The target is mitochondrial Cx9C motif-containing protein 4 from Saccharomycetaceae.

Target sequence: MAQQTPSCKPQACAIQNCLFSNNYNESRCDQAINDLYRCCEKFYKETNSKGVTPCCPKPDLLRTKMTQRGLQEE

Starting antibody Fv, numbered sequentially along its heavy (H:) and light (L:) chains: VH: QVQLVQSGAEVKKPGASVKVSCKGSGYTFTDFRDHWVRQAPGQRLEWIGEIGFKKRETRYNQKFKGRVTLTVDISASTAYMELSSLRSEDTAVYYCARRNIEDQKDVIWGQGTLVTVSS VL: DVVMTQSPLSLPVTPGEPASISCRSSQSFEDGYYFNFLNWYLQKPGQSPQLLIYGVDDRASGVPDRFSGSGSGTDFTLKISRVEAEDVGVYYCMQSMVPPNTFGQGTKVEIK

Predicted complex (target, then binder):
């Protein structure tokens, strides 16, 4: 895949595997969830928020989720 | 050639148990996740549960609470599903489906095992 | 349990024409990390099911380009751009976002 427009499907798959291994306890999968949101942030940056992918929340929801997790940078 | 071969058809009486095997061959990777699914005549597919090969972590559809046990024998590349306290409603074709935990695009299904529960 | 509802349940088609199958979930999957777990399967007559689409819109290995998936939230769609005779069978959507995994009722595609 092109480095400029990442596919975030591997990160989404990693979340599913983590949830399976941890009895669907999301709190044990924070790193995988954070990895997805960081991938989604890069995806939207590289597509000027015009890209669409099923693995990512829409930009406004992504921002909310990242702020809630303390991932947002200035 | 990667394939899954399931054990043969079974005829059981109500109250008995059945154990279906699902043996894989033709691959070198061994960290799989297997799903078990059944299909009663004329009905939709119904998920029974899943098991990871390495840690043997399981998750079951609560509909089958206490009646289903999934196990694996990693060295034999074989998964097993045992269903106890059989009822006529359990008559169905039972399938195993196996995937590599690192790759969602390649899922291999067994040929199915008909289990018939009748008096 | 999440209920998956397919429409139509029976879909007679003419070869060479497009077809579209809808799948609606009783629970919305908007949090991002759940969107990737909607799959489509085809069960051809007399065969085991086979994976067509995983993660809403990714084709499984060996699946022709005429199959495509889309959707988000509660509404998902499988499209066949030009139906071929080999495409007959029962199509199922399945969610694996919230245990237990659940299937739609199936859509029987047949040549009219």
């Amino acid at each position: 895949m092109a480095q400029q427009t990442p596919s975030c499907k591997p990160q989404a798959c990693a979340i599913q595997n983590c949830l399976f291994s941890n009895n669907y306890n999301e709190s044990r999968c924070d790193q995988a969830i954070n990895d997805l949101y960081r991938c989604c942030e890069k995806f939207y940056k590289e597509t000027n928020s015009k890209g669409v992918t099923p693995c990512c929340p829409k930009p406004d929801l992504l921002r909310t989720k990242m702020t809630q997790r303390g991932l947002q940078e200035e | 050639q990667v394939q899954l071969v399931q054990s043969g058809a079974e005829v059981k009486k109500p109250g008995a148990s059945v154990k279906v095997s699902c043996k894989g061959s033709g691959y070198t990777f061994t960290d799989f996740r297997d799903h078990w699914v059944r299909q009663a005549p004329g009905q939709r597919l119904e998920w029974i549960g899943e098991i990871g090969f390495k840690k043997r972590e399981t998750r079951y559809n609560q509909k089958f609470k206490g009646r289903v046990t999934l196990t694996v024998d990693i060295s034999a590349s074989t998964a097993y599903m045992e269903l106890s306290s059989l009822r006529s409603e359990d008559t169905a074709v039972y399938y195993c489906a196996r995937r590599n935990i690192e790759d969602q695009k390649d899922v291999i299904w067994g040929q199915g095992t008909l289990v018939t529960v009748s008096s | 349990d999440v209920v998956m509802t397919q429409s139509p349940l029976s879909l007679p088609v003419t070869p060479g024409e497009p077809a579209s199958i809808s799948c609606r979930s009783s629970q919305s999957f908007e949090d991002g990390y759940y969107f990737n777990f909607l799959n489509w399967y085809l069960q051809k007559p007399g065969q085991s099911p086979q994976l067509l689409i995983y993660g809403v819109d990714d084709r499984a290995s060996g699946v022709p380009d005429r199959f495509s998936g889309s959707g988000s939230g509660t509404d998902f769609t499988l499209k066949i751009s030009r139906v071929e005779a080999e495409d007959v069978g029962v199509y199922y959507c399945m969610q694996s976002m919230v245990p237990p995994n659940t299937f739609g009722q199936g859509t029987k595609v047949e040549i009219k």

All structures and binding outcomes here were predicted from computer models of the antibody with its target, and none was measured.

## Design 1: L:Tyr34Leu

Swapping L:Tyr34 in CDR-L1 for leucine left predicted binding essentially unchanged. The tyrosine had hydrogen-bonded to target Glu26, whereas leucine, which has no hydroxyl, found no lasting partner. That bond therefore seemed dispensable. The starting sequence remained the working design.

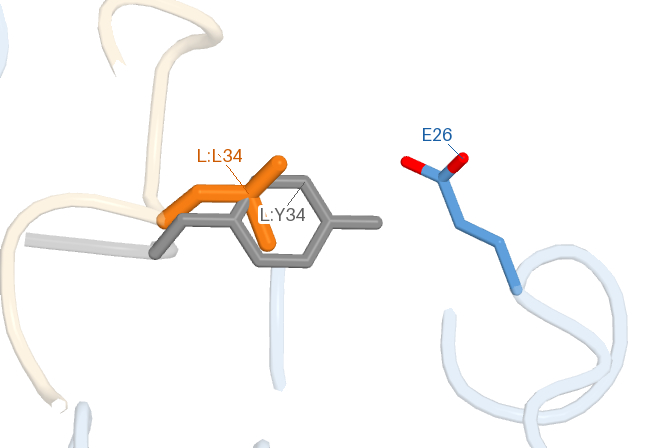
L:Tyr34Leu beside target Glu26, with the old side chain in gray, the new one in orange and the target in blue. These views use one predicted model apiece and draw its polar contacts as dashes; the text follows the consensus of the predictions, so the two can differ.

## Design 2: L:Asp31Ile/L:Pro99Met

With L:Asp31Ile/L:Pro99Met, in CDR-L1 and CDR-L3, the modelled interaction got weaker. L:Asp31 had formed a salt bridge with target Lys65, and L:Pro99 had rested against target Tyr24. Isoleucine cannot pair with a charge, which may have mattered, but the variant could not be placed reliably and neither swap was tested alone. Both were dropped.

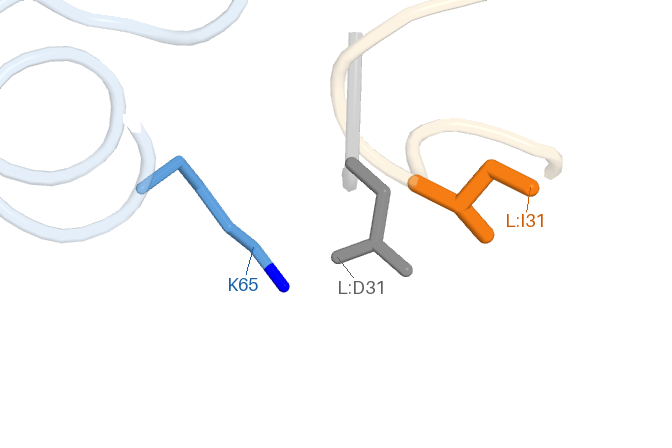
L:Asp31Ile shown with target Lys65.

## Design 3: L:Tyr33Ile

L:Tyr33Ile, in CDR-L1, made little difference to predicted affinity. The tyrosine had lain against target Ile15, Glu26 and Ile33 and hydrogen-bonded to the glutamate. Isoleucine lost the bond but kept those neighbors and added target Tyr37, suggesting that an aliphatic group could serve this largely hydrophobic patch about as well as a ring. The tyrosine stayed.

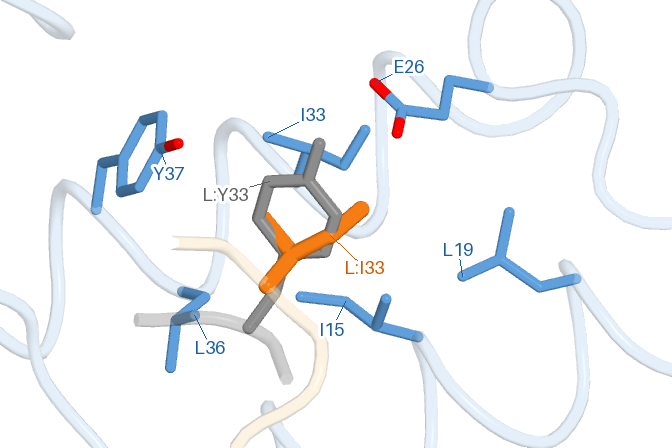
L:Tyr33Ile among target Ile15, Leu19, Glu26, Ile33, Leu36 and Tyr37.

## Design 4: H:Glu50Asp/L:Asp58Tyr

The pair H:Glu50Asp/L:Asp58Tyr was predicted to destabilize the complex and was set aside. H:Glu50 in CDR-H2 had touched target Phe20, while L:Asp58 in CDR-L2 had lain along target Lys9 in a salt bridge. One swap shortened a side chain and the other removed a charge. Either could have been costly, and without a dependable pose the cause stayed open.

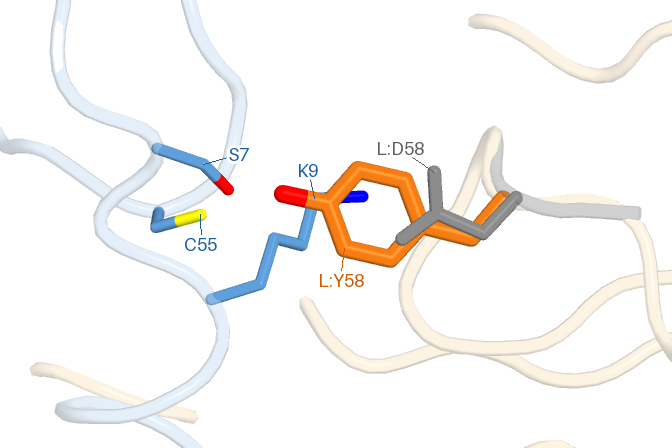
L:Asp58Tyr, overlaid on the earlier design's pose, with target Ser7, Lys9 and Cys55.

## Design 5: L:Ser96Tyr

Predicted binding held level after L:Ser96Tyr in CDR-L3. The serine's hydrogen bond to target Gln16 gave way to packing against the same residue. Elsewhere, L:Asn36 gained a hydrogen bond to the backbone of target Pro54, while L:Tyr33 lost its contact with target Ile15 and its bond to target Glu26. Gains and losses may have cancelled, and the swap was not kept.

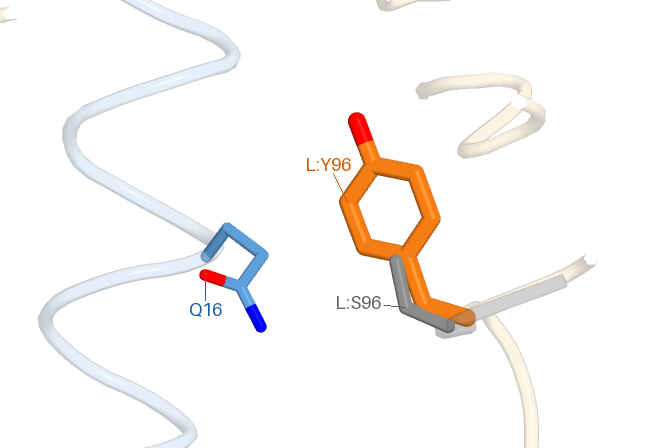
L:Ser96Tyr next to target Gln16.

## Design 6: L:Tyr54Glu

With the framework swap L:Tyr54Glu, the modelled interaction got stronger. The tyrosine had made no persistent contact, but glutamate formed a salt bridge with target Lys9. The new charge pair apparently outweighed the loss of the L:Asp57 salt bridge and L:Gly55 backbone hydrogen bond to that lysine, and of the H:Ile101 backbone bond to target Asn17. This became the working design.

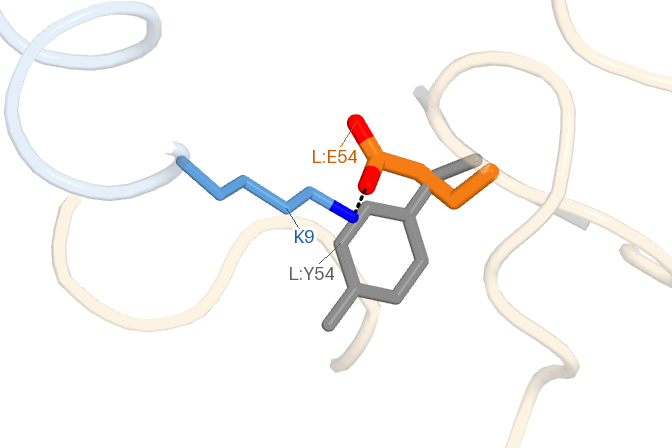
L:Tyr54Glu shown with target Lys9.

## Design 7: H:Asn100Gly

H:Asn100Gly, in CDR-H3, left predicted affinity about where it was. Neither residue engaged the target consistently, which fits an outcome indifferent to the side chain. H:Glu57 gained packing against target Ser21 and the H:Ile101 backbone bond to target Asn17 returned, without evident benefit. The asparagine was retained.

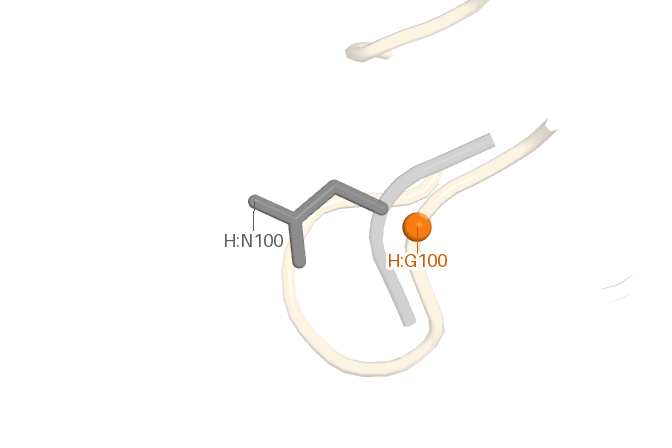
H:Asn100Gly, with no target residue near enough to draw.

## Design 8: L:Pro99Ala

After L:Pro99Ala in CDR-L3, the modelled interaction was about as strong as before. Alanine gave up the proline's contact with target Tyr24, so that contact probably contributed little. By inference, the setback in design 2 owed more to L:Asp31Ile or to methionine's bulk than to losing proline. The working design did not change.

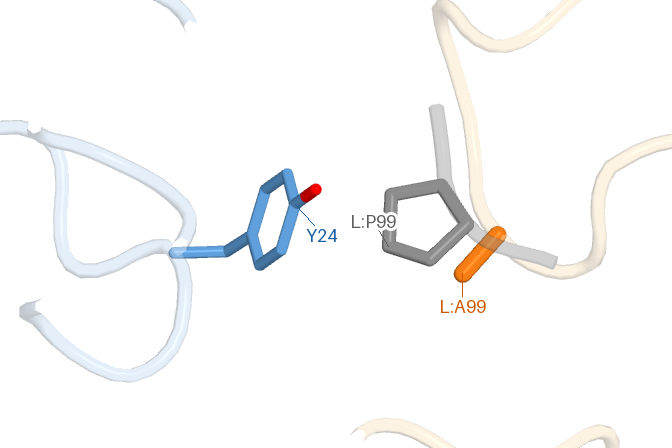
L:Pro99Ala beside target Tyr24.

## Design 9: H:Glu50Val

The CDR-H2 swap H:Glu50Val was predicted to stabilize the complex. Both residues sat against target Phe20, but valine offered the aromatic ring a nonpolar surface and plausibly avoided the cost of partly burying a carboxylate. The H:Ile101 backbone bond to target Asn17 also reappeared, while H:Glu57 lost its hydrogen bond to target Ser21. The swap joined L:Tyr54Glu in the working design.

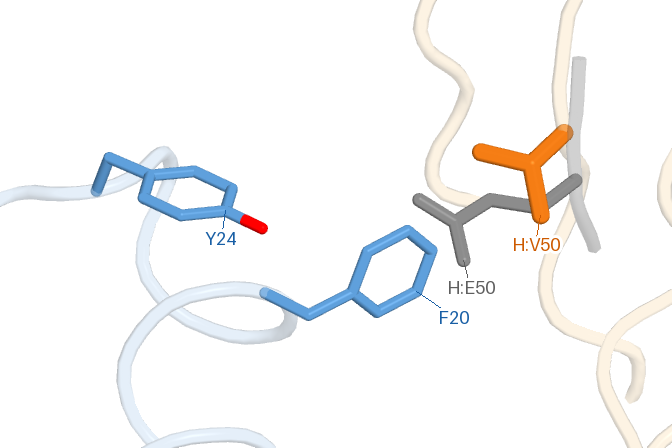
H:Glu50Val with target Phe20 and Tyr24.

## Design 10: L:Tyr34Gly

L:Tyr34Gly produced no clear change in predicted binding. In the working design, this CDR-L1 tyrosine now leaned on target Pro57, and glycine only grazed target Pro54, Cys56 and Pro57. New hydrogen bonds may have compensated: from the L:Gly32 and L:Tyr33 backbones to target Lys65 and Tyr37, respectively, and from L:Ser96 to target Gln16. As in design 1, the ring seemed optional, though it was kept.

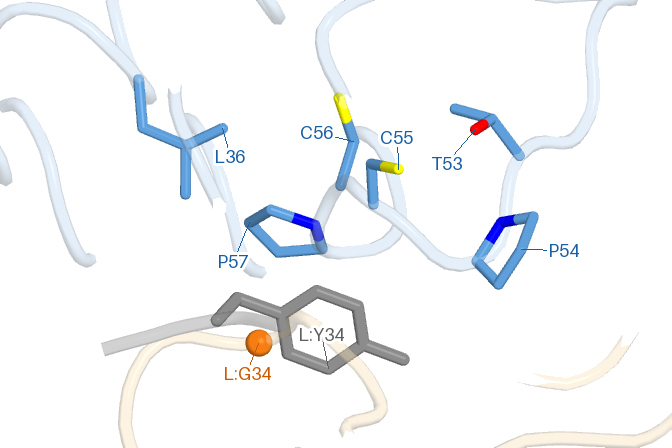
L:Tyr34Gly near target Leu36 and the stretch from Thr53 to Pro57.

## Design 11: L:Glu54Pro

Predicted affinity was lower with the framework swap L:Glu54Pro. The salt bridge to target Lys9 vanished, proline made no stable contact, and the antibody shifted on the target. L:Asp31 gained a salt bridge to target Lys65, evidently too little to compensate. The result supported a role for the negative charge, although proline's backbone constraint may also have contributed. Glutamate stayed.

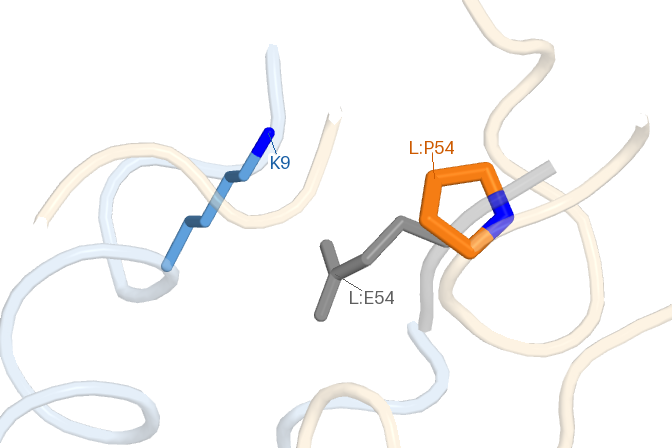
L:Glu54Pro beside target Lys9.

## Design 12: L:Asp57Tyr/L:Asp58Ser

The CDR-L2 pair L:Asp57Tyr/L:Asp58Ser sharply reduced predicted binding. L:Asp57 had rested on target Pro54, and L:Asp58 had paired with target Lys9. Stripping acidic groups from around the lysine is a plausible cause, as is crowding by tyrosine, but the modelled placement was too uncertain to tell. Neither swap was carried forward.

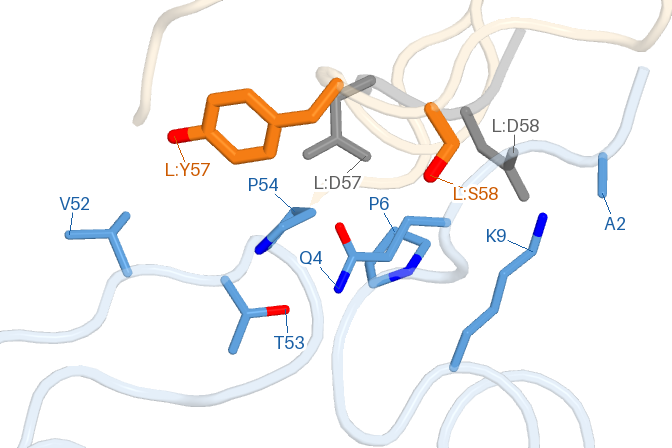
L:Asp57Tyr/L:Asp58Ser with target residues including Pro6, Lys9 and Pro54.

## Design 13: L:Glu54Tyr/L:Asp57Ser

Combining L:Glu54Tyr/L:Asp57Ser weakened the modelled interaction. Restoring the framework tyrosine removed the salt bridge to target Lys9, and the CDR-L2 serine scarcely reached target Pro54, where aspartate had packed. H:Glu57 regained its hydrogen bond to target Ser21. Designs 6 and 11 pointed to the lost glutamate as a likely cause, while the serine's share remained unknown. The pair was discarded.

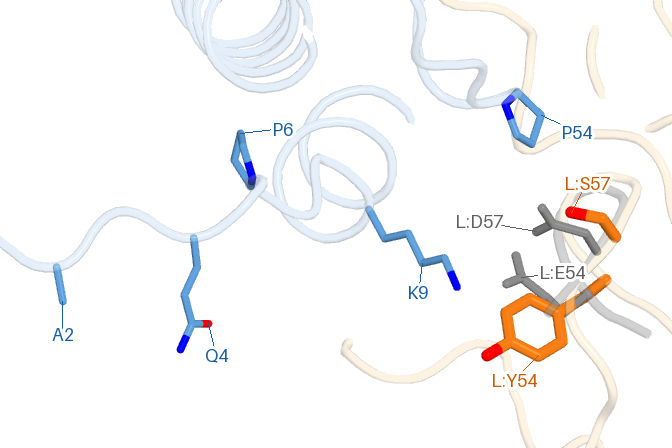
L:Glu54Tyr/L:Asp57Ser with target Ala2, Gln4, Pro6, Lys9 and Pro54.

## Design 14: L:Glu30Val

L:Glu30Val, in CDR-L1, lowered predicted affinity and was not adopted. A salt bridge to target Lys58 was replaced by a glancing contact with target Leu61, although L:Ser96 gained a hydrogen bond to target Gln16. The same exchange had helped in design 9, and the partner probably made the difference: valine suits a phenylalanine ring but cannot balance a lysine's charge.

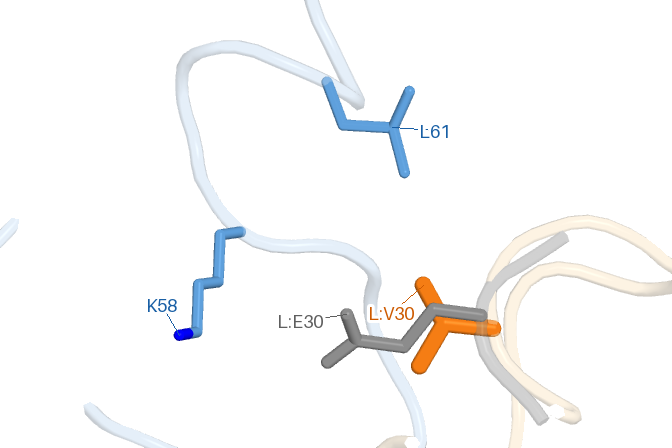
L:Glu30Val near target Lys58 and Leu61.

## Design 15: H:Ile101Leu/L:Asp58Ser

With H:Ile101Leu/L:Asp58Ser, the modelled interaction got much weaker. In CDR-H3, the backbone hydrogen bond to target Asn17 dwindled to a marginal contact, as did the CDR-L2 salt bridge to target Lys9. Design 6 had tolerated losing that backbone bond, which casts more suspicion on L:Asp58Ser, but the swaps were not separated. Both were rejected.

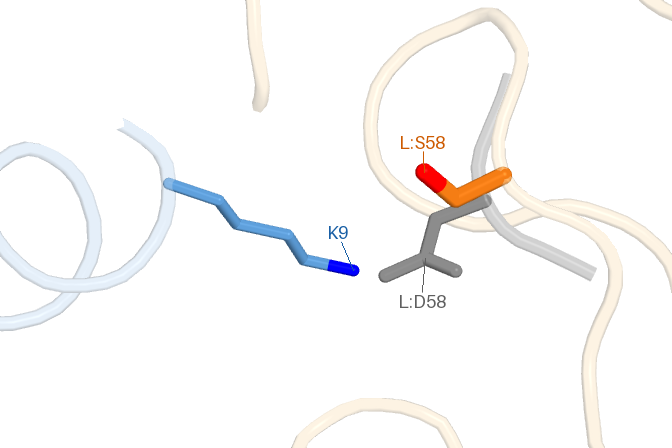
L:Asp58Ser shown with target Lys9.

## Design 16: H:Arg59Lys/L:Phe35Thr

H:Arg59Lys/L:Phe35Thr improved predicted binding. In CDR-H2, arginine had lain against target Phe20, whereas lysine hydrogen-bonded to target Asn23 and rested along target Tyr24. In CDR-L1, phenylalanine had contacted target Ala12 and Cys55, while threonine only brushed target Leu36. L:Ser96 also regained its bond to target Gln16. The lysine's new contacts may have helped, or the smaller threonine may have let its loop settle. Both swaps entered the working design.

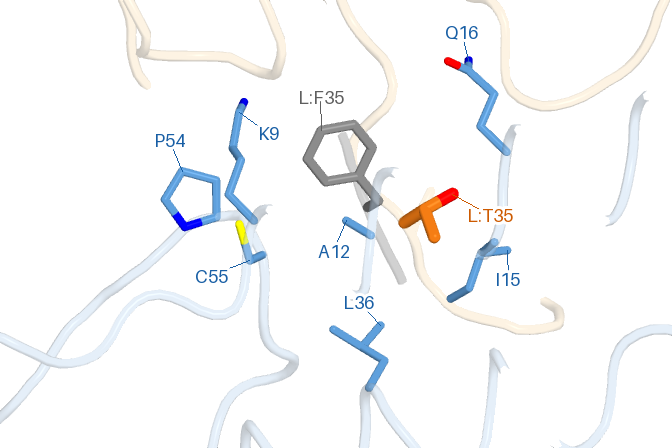
L:Phe35Thr among target residues including Ala12, Leu36 and Cys55.

## Design 17: L:Phe37Arg

The CDR-L1 swap L:Phe37Arg was predicted to destabilize the complex. Arginine preserved the packing against target Gln16 but brought a positive charge close to target Lys9, probably causing repulsion. L:Ser96 lost its hydrogen bond to target Gln16, while L:Ser72 gained one to target Lys58. Phenylalanine was retained.

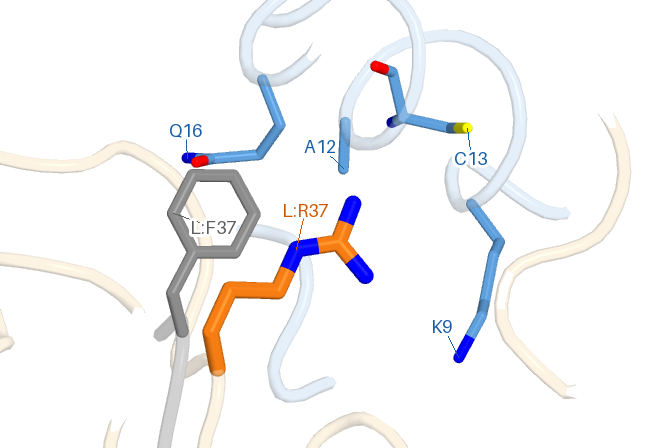
L:Phe37Arg with target Lys9, Ala12, Cys13 and Gln16.

## The final design and what the target favors

Design 16 was the best overall, carrying H:Glu50Val/H:Arg59Lys/L:Phe35Thr/L:Tyr54Glu. Its predicted affinity was far higher than that of the starting antibody, and its interface was modelled with confidence.

Final sequence: VH: QVQLVQSGAEVKKPGASVKVSCKGSGYTFTDFRDHWVRQAPGQRLEWIGVIGFKKRETKYNQKFKGRVTLTVDISASTAYMELSSLRSEDTAVYYCARRNIEDQKDVIWGQGTLVTVSS VL: DVVMTQSPLSLPVTPGEPASISCRSSQSFEDGYYTNFLNWYLQKPGQSPQLLIEGVDDRASGVPDRFSGSGSGTDFTLKISRVEAEDVGVYYCMQSMVPPNTFGQGTKVEIK

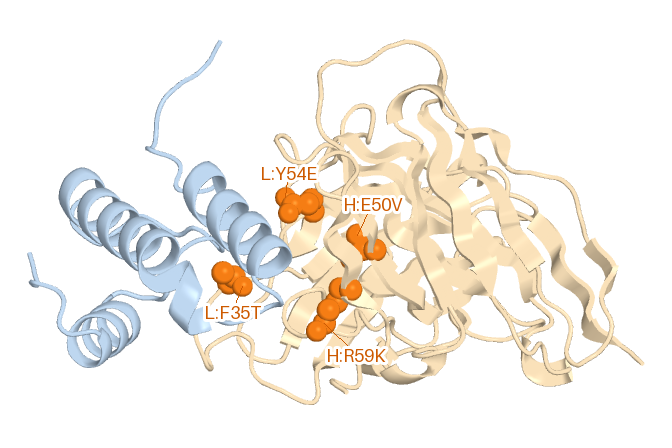
The whole final complex, with the target in pale blue, the antibody in pale orange and side chains that differ from the start as orange spheres.

The predictions most clearly favored negative charge around target Lys9, supplied by L:Glu54 and L:Asp58, although the latter was only ever changed alongside another swap. Against target Phe20 they favored a compact nonpolar side chain, H:Val50. They also preferred L:Glu30 to valine near target Lys58 and Leu61, and they favored H:Lys59, beside target Asn23 and Tyr24, in combination with the small L:Thr35.

The final model also relied on hydrogen bonds to target Gln16 from H:Arg99, H:Gln104 and L:Ser96, and to target Asn17 from H:Arg33 and the H:Ile101 backbone. L:Tyr33 covered the hydrophobic patch around target Ile15 and Ile33, where isoleucine had served about equally well. The single swaps tried at L:Tyr34, L:Ser96, L:Pro99 and H:Asn100 were tolerated without gain.

For this target, the predictions favored keeping acidic residues opposite its lysines and nonpolar surface against its Phe20, and they argued against neutralizing those acids or placing a positive charge near target Lys9.